The target is a DUF3168 domain-containing protein from Pumilibacteraceae.

Target sequence: MKDICQAVYEYLCSRKEITARVKDRIYPIILPQSAPLPAIVYAPVLANYDSALQGDTGYVRQTVQFVSHDTTYKKTRELSRLIKKALQDYKGDMCGLNIQAVFIKSDYEYNGNTALKFDTEEYMSSIEFEIHFNEK

Starting minibinder sequence: SILRPGMSANELMNLAVEAYYRIRGRIRDRRAKEALDDSAIAYFKGKISAQEMDAVLQEAERRLQ

Predicted complex (target, then binder):
Amino acid sequence: MKDICQAVYEYLCSRKEITARVKDRIYPIILPQSAPLPAIVYAPVLANYDSALQGDTGYVRQTVQFVSHDTTYKKTRELSRLIKKALQDYKGDMCGLNIQAVFIKSDYEYNGNTALKFDTEEYMSSIEFEIHFNEK
Amino acid sequence: SILRPGMSANELMNLAVEAYYRIRGRIRDRRAKEALDDSAIAYFKGKISAQEMDAVLQEAERRLQ
């Protein structure tokens, strides 16, 4: 049985426009130290996990954050646009989960402030989606 | 145990994330933090089981006692 983050990971890996940019650099939770760029990091953020919505179980509202890491502002925004295009308004089967709706909750950018002075300038762009789905 | 049999995959995911952040925030040792990060990444990639991740979380939390 897959969780929503596993389903989203596999889905993004199936998108050639995304893998052309990041190859296999799609990581859960945290960017590995020394990971090459560009990369995507995804993590669950907030869930409404009340299994008693209509007296039924299996309907979940899960927010998932996607952070695009790249060496320029424009590249992070381009990568985030590809993620948005792949997920916005998605409906139907995603790796065994029945996706009912996807809503953009936030879309913003920031830089990787701690490393700006030296070797690598790193820029980040964040998109959060609230994904509504039924568990099987 | 934190991650129990009978929970759905999404319940396990959210409990694992909560426990990971809570325990990680208390770890002072850099190597211990990196080890937990590696295990968490492996779990969320499906490389280790919920049972294995539960053992990792419990051991990390015990060492904070």

All structures and binding outcomes described here were predicted by computation rather than measured.

## Design 1: S8Q and E34N

With S8Q and E34N in the binder, computed binding stayed about level. Ser8, in a loop, had hydrogen bonded to target Glu135, which the glutamine only grazed. Position 34, on helix 2, remained marginal to the interface. The starting sequence stayed as the working design.

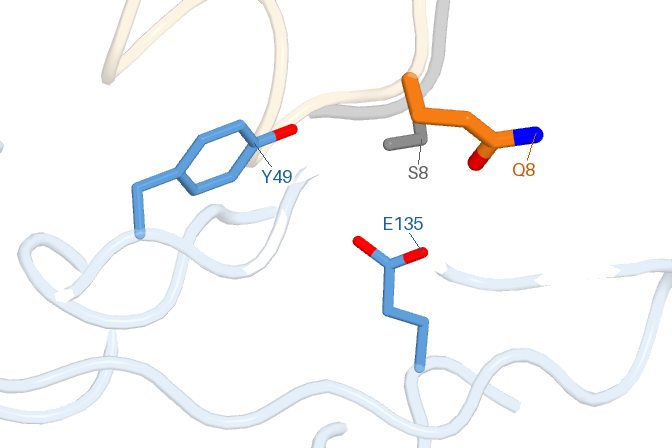
S8Q near target Tyr49 and Glu135, with the old side chain gray, the new one orange and target residues blue. Here and below, any dashes link polar atoms that lie close in one sampled model; the text counts only contacts that most of the models share.

## Design 2: E11R and E34Q

E11R and E34Q raised computed binding. On helix 1, Arg11 kept the packing and backbone hydrogen bond with target Tyr49 and added a salt bridge to target Asp56. Removing a negative charge near that aspartate plausibly helped, though neither mutation was tested alone. Gln34 still only brushed target Gln33. Both mutations entered the working design.

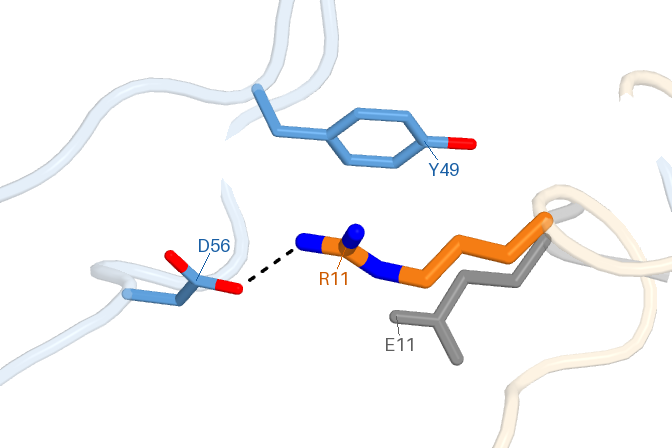
E11R beside target Tyr49 and Asp56.

## Design 3: N10R and F44I

Computed binding fell sharply with N10R and F44I, and the binder could not be placed reliably. Its Asn10 had hydrogen bonded to the target's Tyr49, Gln62 and Ile4 backbone, while its Phe44 had covered target Pro28, Ile29 and Pro44. Disturbing either patch could have been responsible.

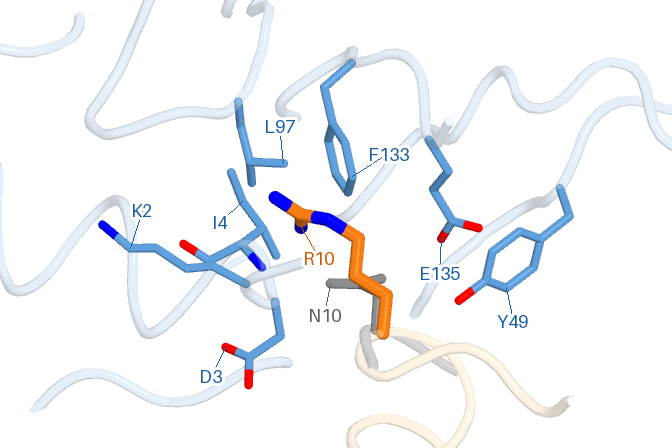
N10R overlaid on the working design's pose, near target Asp3, Ile4 and Tyr49.

## Design 4: N10Q and F44W

N10Q with F44W also sent computed binding far down, again without a trustworthy pose. These mutations preserved the amide and the aromatic character but enlarged both side chains, suggesting that at least one site had little room to spare.

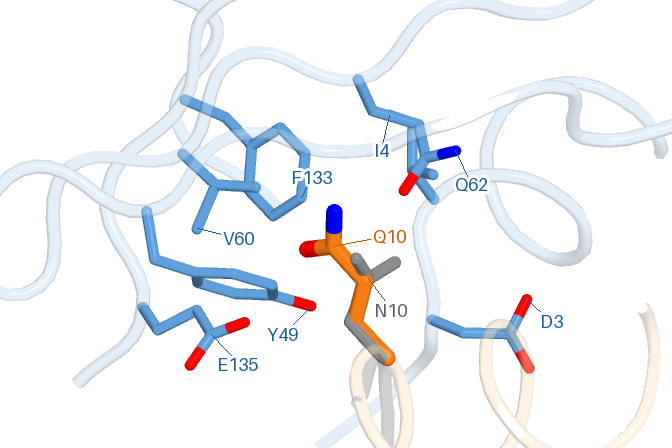
N10Q overlaid on the working design's pose, near target Ile4, Tyr49 and Gln62.

## Design 5: Y21K and K45L

When Y21K and K45L were introduced, computed binding went up. Lys45, on helix 2, had rested against target Pro28; leucine kept that contact and also reached target Tyr9, a reasonable match of nonpolar surfaces. Binder position 21 hardly met the target before or after, so the leucine seemed the likelier contributor. Both were carried forward.

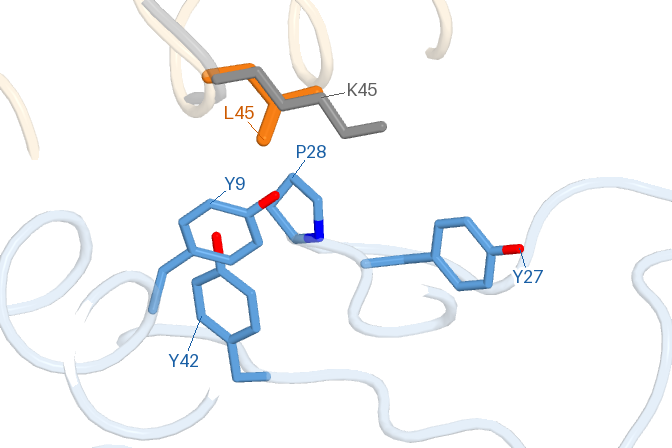
K45L beside target Tyr9 and Pro28.

## Design 6: V17E and R24Q

V17E and R24Q left computed binding essentially unchanged and were not kept. Glu17 lay against target Pro44 as valine had, presumably through its methylene groups. Further along helix 1, Gln24 gave up only a glancing contact with target Ile30.

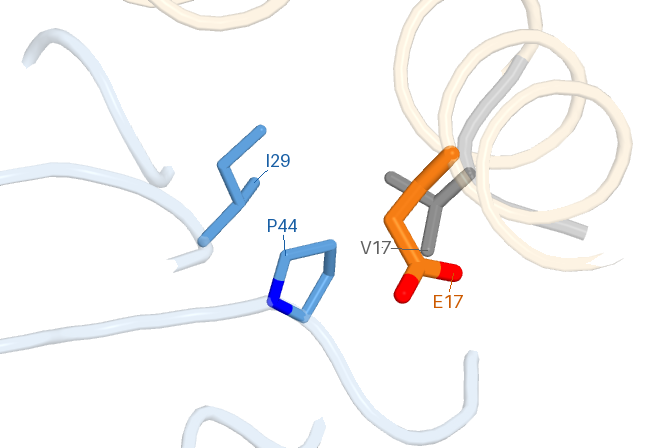
V17E near target Ile29 and Pro44.

## Design 7: N10D and F44W

Pairing N10D with F44W lowered computed binding greatly. Asp10 still bonded to the target's Ile4 backbone but lost the bonds to Tyr49 and Gln62. Aspartate lacks asparagine's side-chain donor, and here it also brought a like charge close to target Glu135. Meanwhile, binder Trp44 lost the phenylalanine's contacts with target Cys5 and Pro44, so both mutations may have hurt.

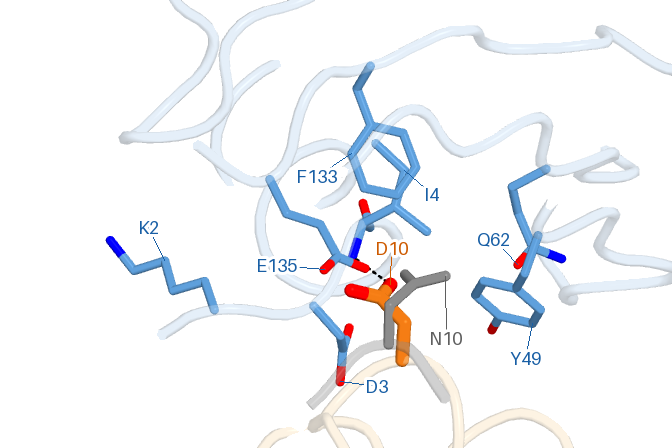
N10D among target Ile4, Tyr49, Gln62 and Glu135.

## Design 8: M13A and D37S

Computed binding held steady with M13A and D37S. Ala13 still touched target Asp3 but no longer reached Cys5 or Pro44, and binder Ser37 nearly let go of target Ile30. Those contacts appeared dispensable here, but the working design was retained.

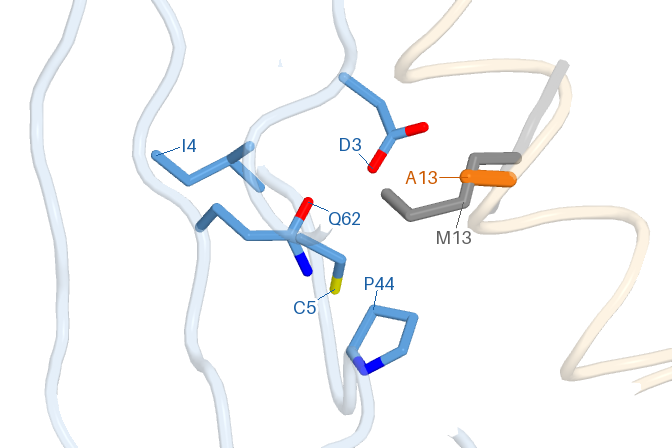
M13A near target Asp3, Cys5 and Pro44.

## Design 9: M13I and V17E

M13I and V17E drove computed binding steeply down, leaving no dependable pose. Both original residues had touched target Pro44. Since V17E had been tolerated in design 6, suspicion fell on the β-branched isoleucine, or on the combination.

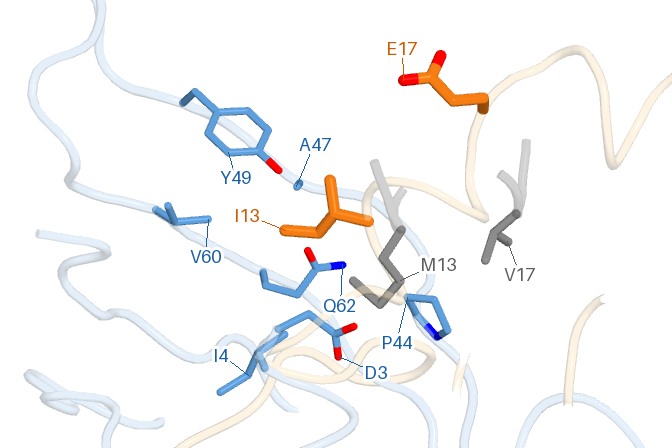
M13I and V17E overlaid on the working design's pose, near target Asp3, Pro44 and Gln62.

## Design 10: N10H and D37E

N10H and D37E produced a large drop in computed binding. His10 kept the bond to the target's Ile4 backbone and found another to Glu135, but lost those to Tyr49 and Gln62. The ring probably could not reproduce the amide's geometry. Binder Glu37 met target Ile30 much as aspartate had.

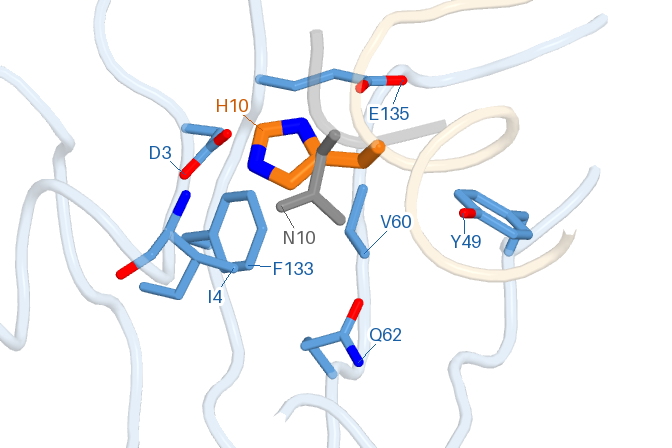
N10H among target Ile4, Tyr49, Gln62 and Glu135.

## Design 11: V17A and Y20H

With V17A and Y20H, computed binding rose. Both smaller residues kept their target partners, Pro44 and Ile29 respectively, while binder Ala9 and Arg24 gained contact with target Asp3 and Ile30. Less bulk may have let helix 1 settle more closely, although the two effects were not separated. Both joined the working design.

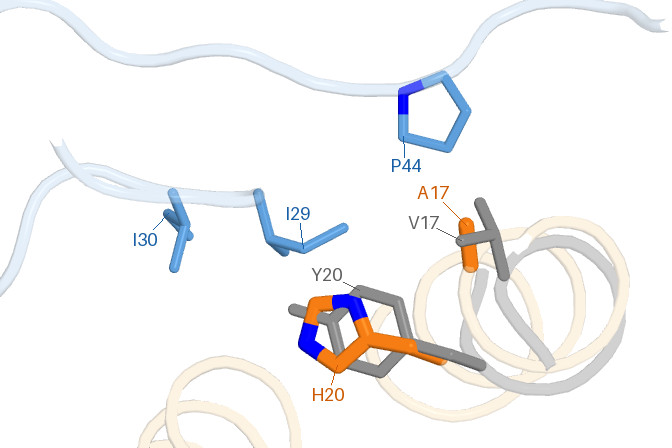
V17A and Y20H beside target Ile29, Ile30 and Pro44.

## Design 12: N10L and I41R

N10L and I41R cut computed binding severely. Leucine, having no polar group in its side chain, exchanged the whole Asn10 network for contact with target Val60, and binder Ser8 and Arg11 lost hydrogen bonds too. Binder Arg41 bonded to the backbone of target Ile30, but any benefit was outweighed.

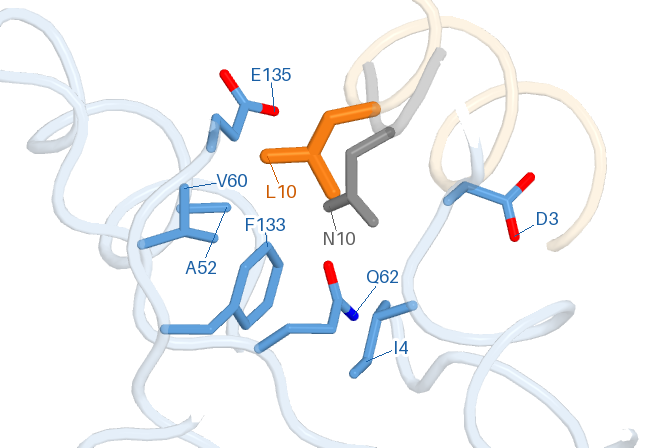
N10L near target Ile4, Val60 and Gln62.

## Design 13: R11F and R30K

R11F and R30K made little difference to computed binding and were set aside. Phe11 preserved the interactions with target Tyr49 without the salt bridge to Asp56, suggesting that the bridge itself was not essential. Binder position 30 made no consistent target contact with either side chain.

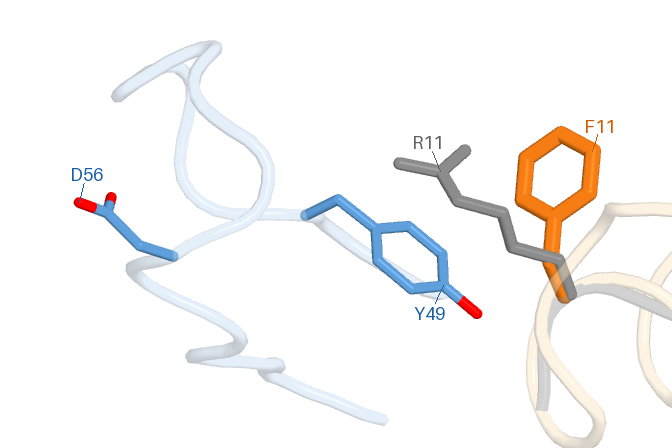
R11F beside target Tyr49 and Asp56.

## Design 14: A9R and R11K

After A9R and R11K, computed binding was much the same. Arg9 traded contact with target Asp3 for packing and a backbone hydrogen bond at target Met1. Binder Lys11 held target Tyr49 but did not bridge to Asp56. These changes were perhaps minor or offsetting, and neither was adopted.

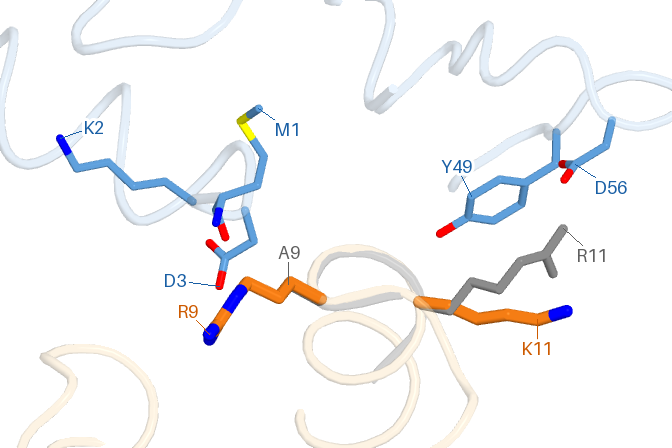
A9R and R11K near target Met1, Asp3, Tyr49 and Asp56.

## Design 15: S8Y and A9I

Computed binding went down with S8Y and A9I. Tyr8 leaned on target Glu135 in place of serine's hydrogen bond, and binder Ile9 added contact with target Met1. Next door, binder Asn10 lost a hydrogen bond to target Tyr49, so the extra bulk may have disturbed its seating.

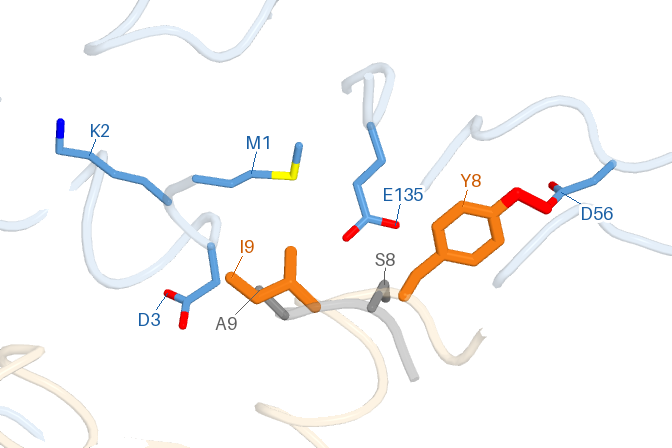
S8Y and A9I near target Met1, Asp3 and Glu135.

## Design 16: M13W and A17V

M13W and the reversion A17V brought computed binding far down. Trp13 left target Asp3 and reached Ile4 and Gln62, and binder Val17 added target Ile29. However, binder Arg11 lost its backbone bond to target Tyr49, and binder Arg24 and Phe44 lost contacts, as if the larger residues had propped the interface open.

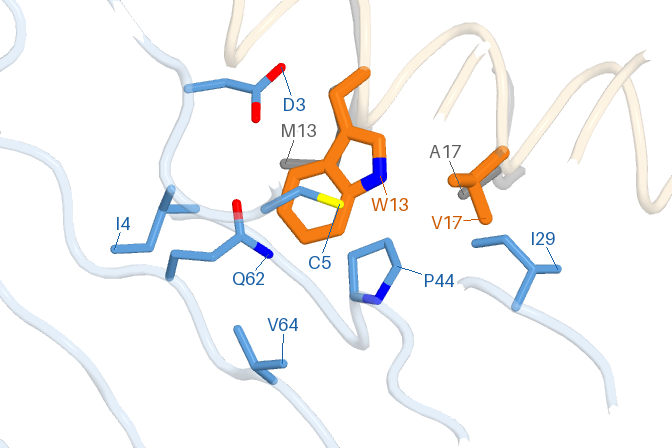
M13W and A17V near target Ile4, Ile29, Pro44 and Gln62.

## Design 17: M13W and R24K

Combining M13W with R24K likewise lowered computed binding sharply. The indole extended to target Val64, while the bonds from binder Asn10 to the target's Ile4 backbone and from binder Arg11 to target Tyr49 disappeared. Binder Lys24 scarcely reached target Ile30. Tryptophan was common to both designs, making crowding at position 13 the likely explanation.

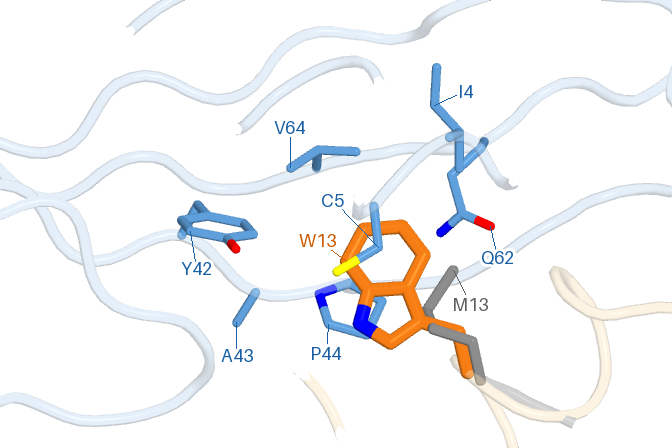
M13W among target Ile4, Cys5, Pro44, Gln62 and Val64.

## Design 18: A17S and L45A

A17S and L45A reduced computed binding. Ser17 stayed against target Pro44, but binder Ala45 lost target Tyr9 and only skimmed Pro28. This agreed with design 5 in suggesting a role for leucine's nonpolar reach, although the serine may also have contributed.

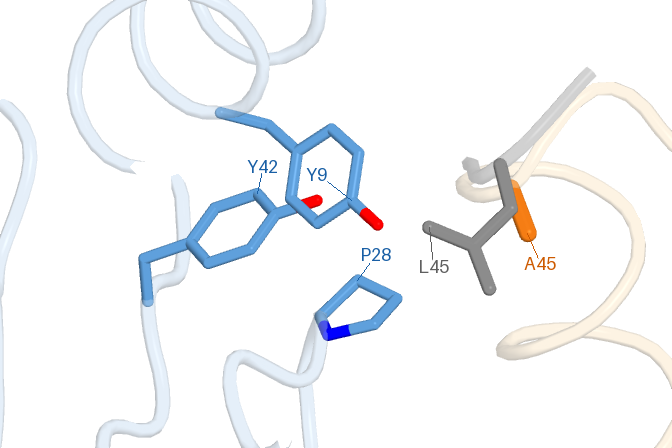
L45A beside target Tyr9 and Pro28.

## What the predictions favor

The best overall was design 11, carrying E11R, V17A, Y20H, Y21K, E34Q and K45L. Its interface was confidently predicted, and its computed binding was far above that of the start.

Final sequence: SILRPGMSANRLMNLAAEAHKRIRGRIRDRRAKQALDDSAIAYFLGKISAQEMDAVLQEAERRLQ

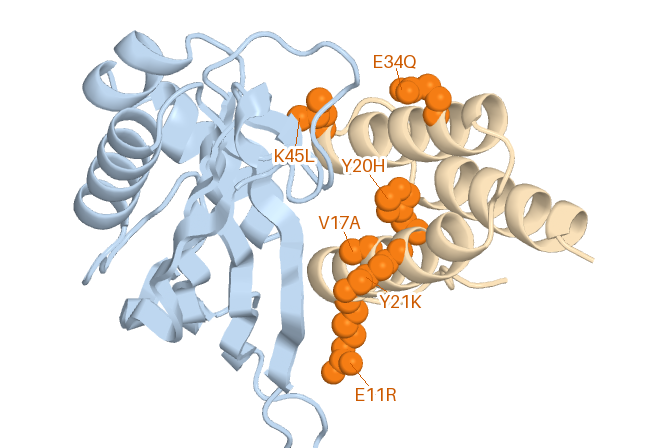
The final complex, with the target pale blue, the binder pale orange and the side chains that differ from the start as orange spheres.

On helix 1, the predictions favor a small amide, Asn10, bonded to the target's Ile4 backbone, Tyr49 and Gln62, with binder Asn14 sharing the latter two partners. Every design replacing Asn10 fared much worse, though each carried a second mutation. Position 11 can present arginine, lysine or phenylalanine to target Tyr49, and is probably better without a negative charge near target Asp56. Compact residues suit binder positions 8 and 9, although Arg9 was tolerated. Methionine or alanine fits at 13, and the Ala17 and His20 pair suits target Pro44 and Ile29.

On helix 2, they favor hydrophobic Ile41, Phe44 and Leu45 over the target surface around Pro28, Ile29, Ile30 and Tyr9. They argue against replacing Asn10, shortening Leu45, or putting tryptophan and possibly isoleucine at 13. Added packing did not improve computed binding when it came at the expense of the hydrogen bonds around binder Asn10.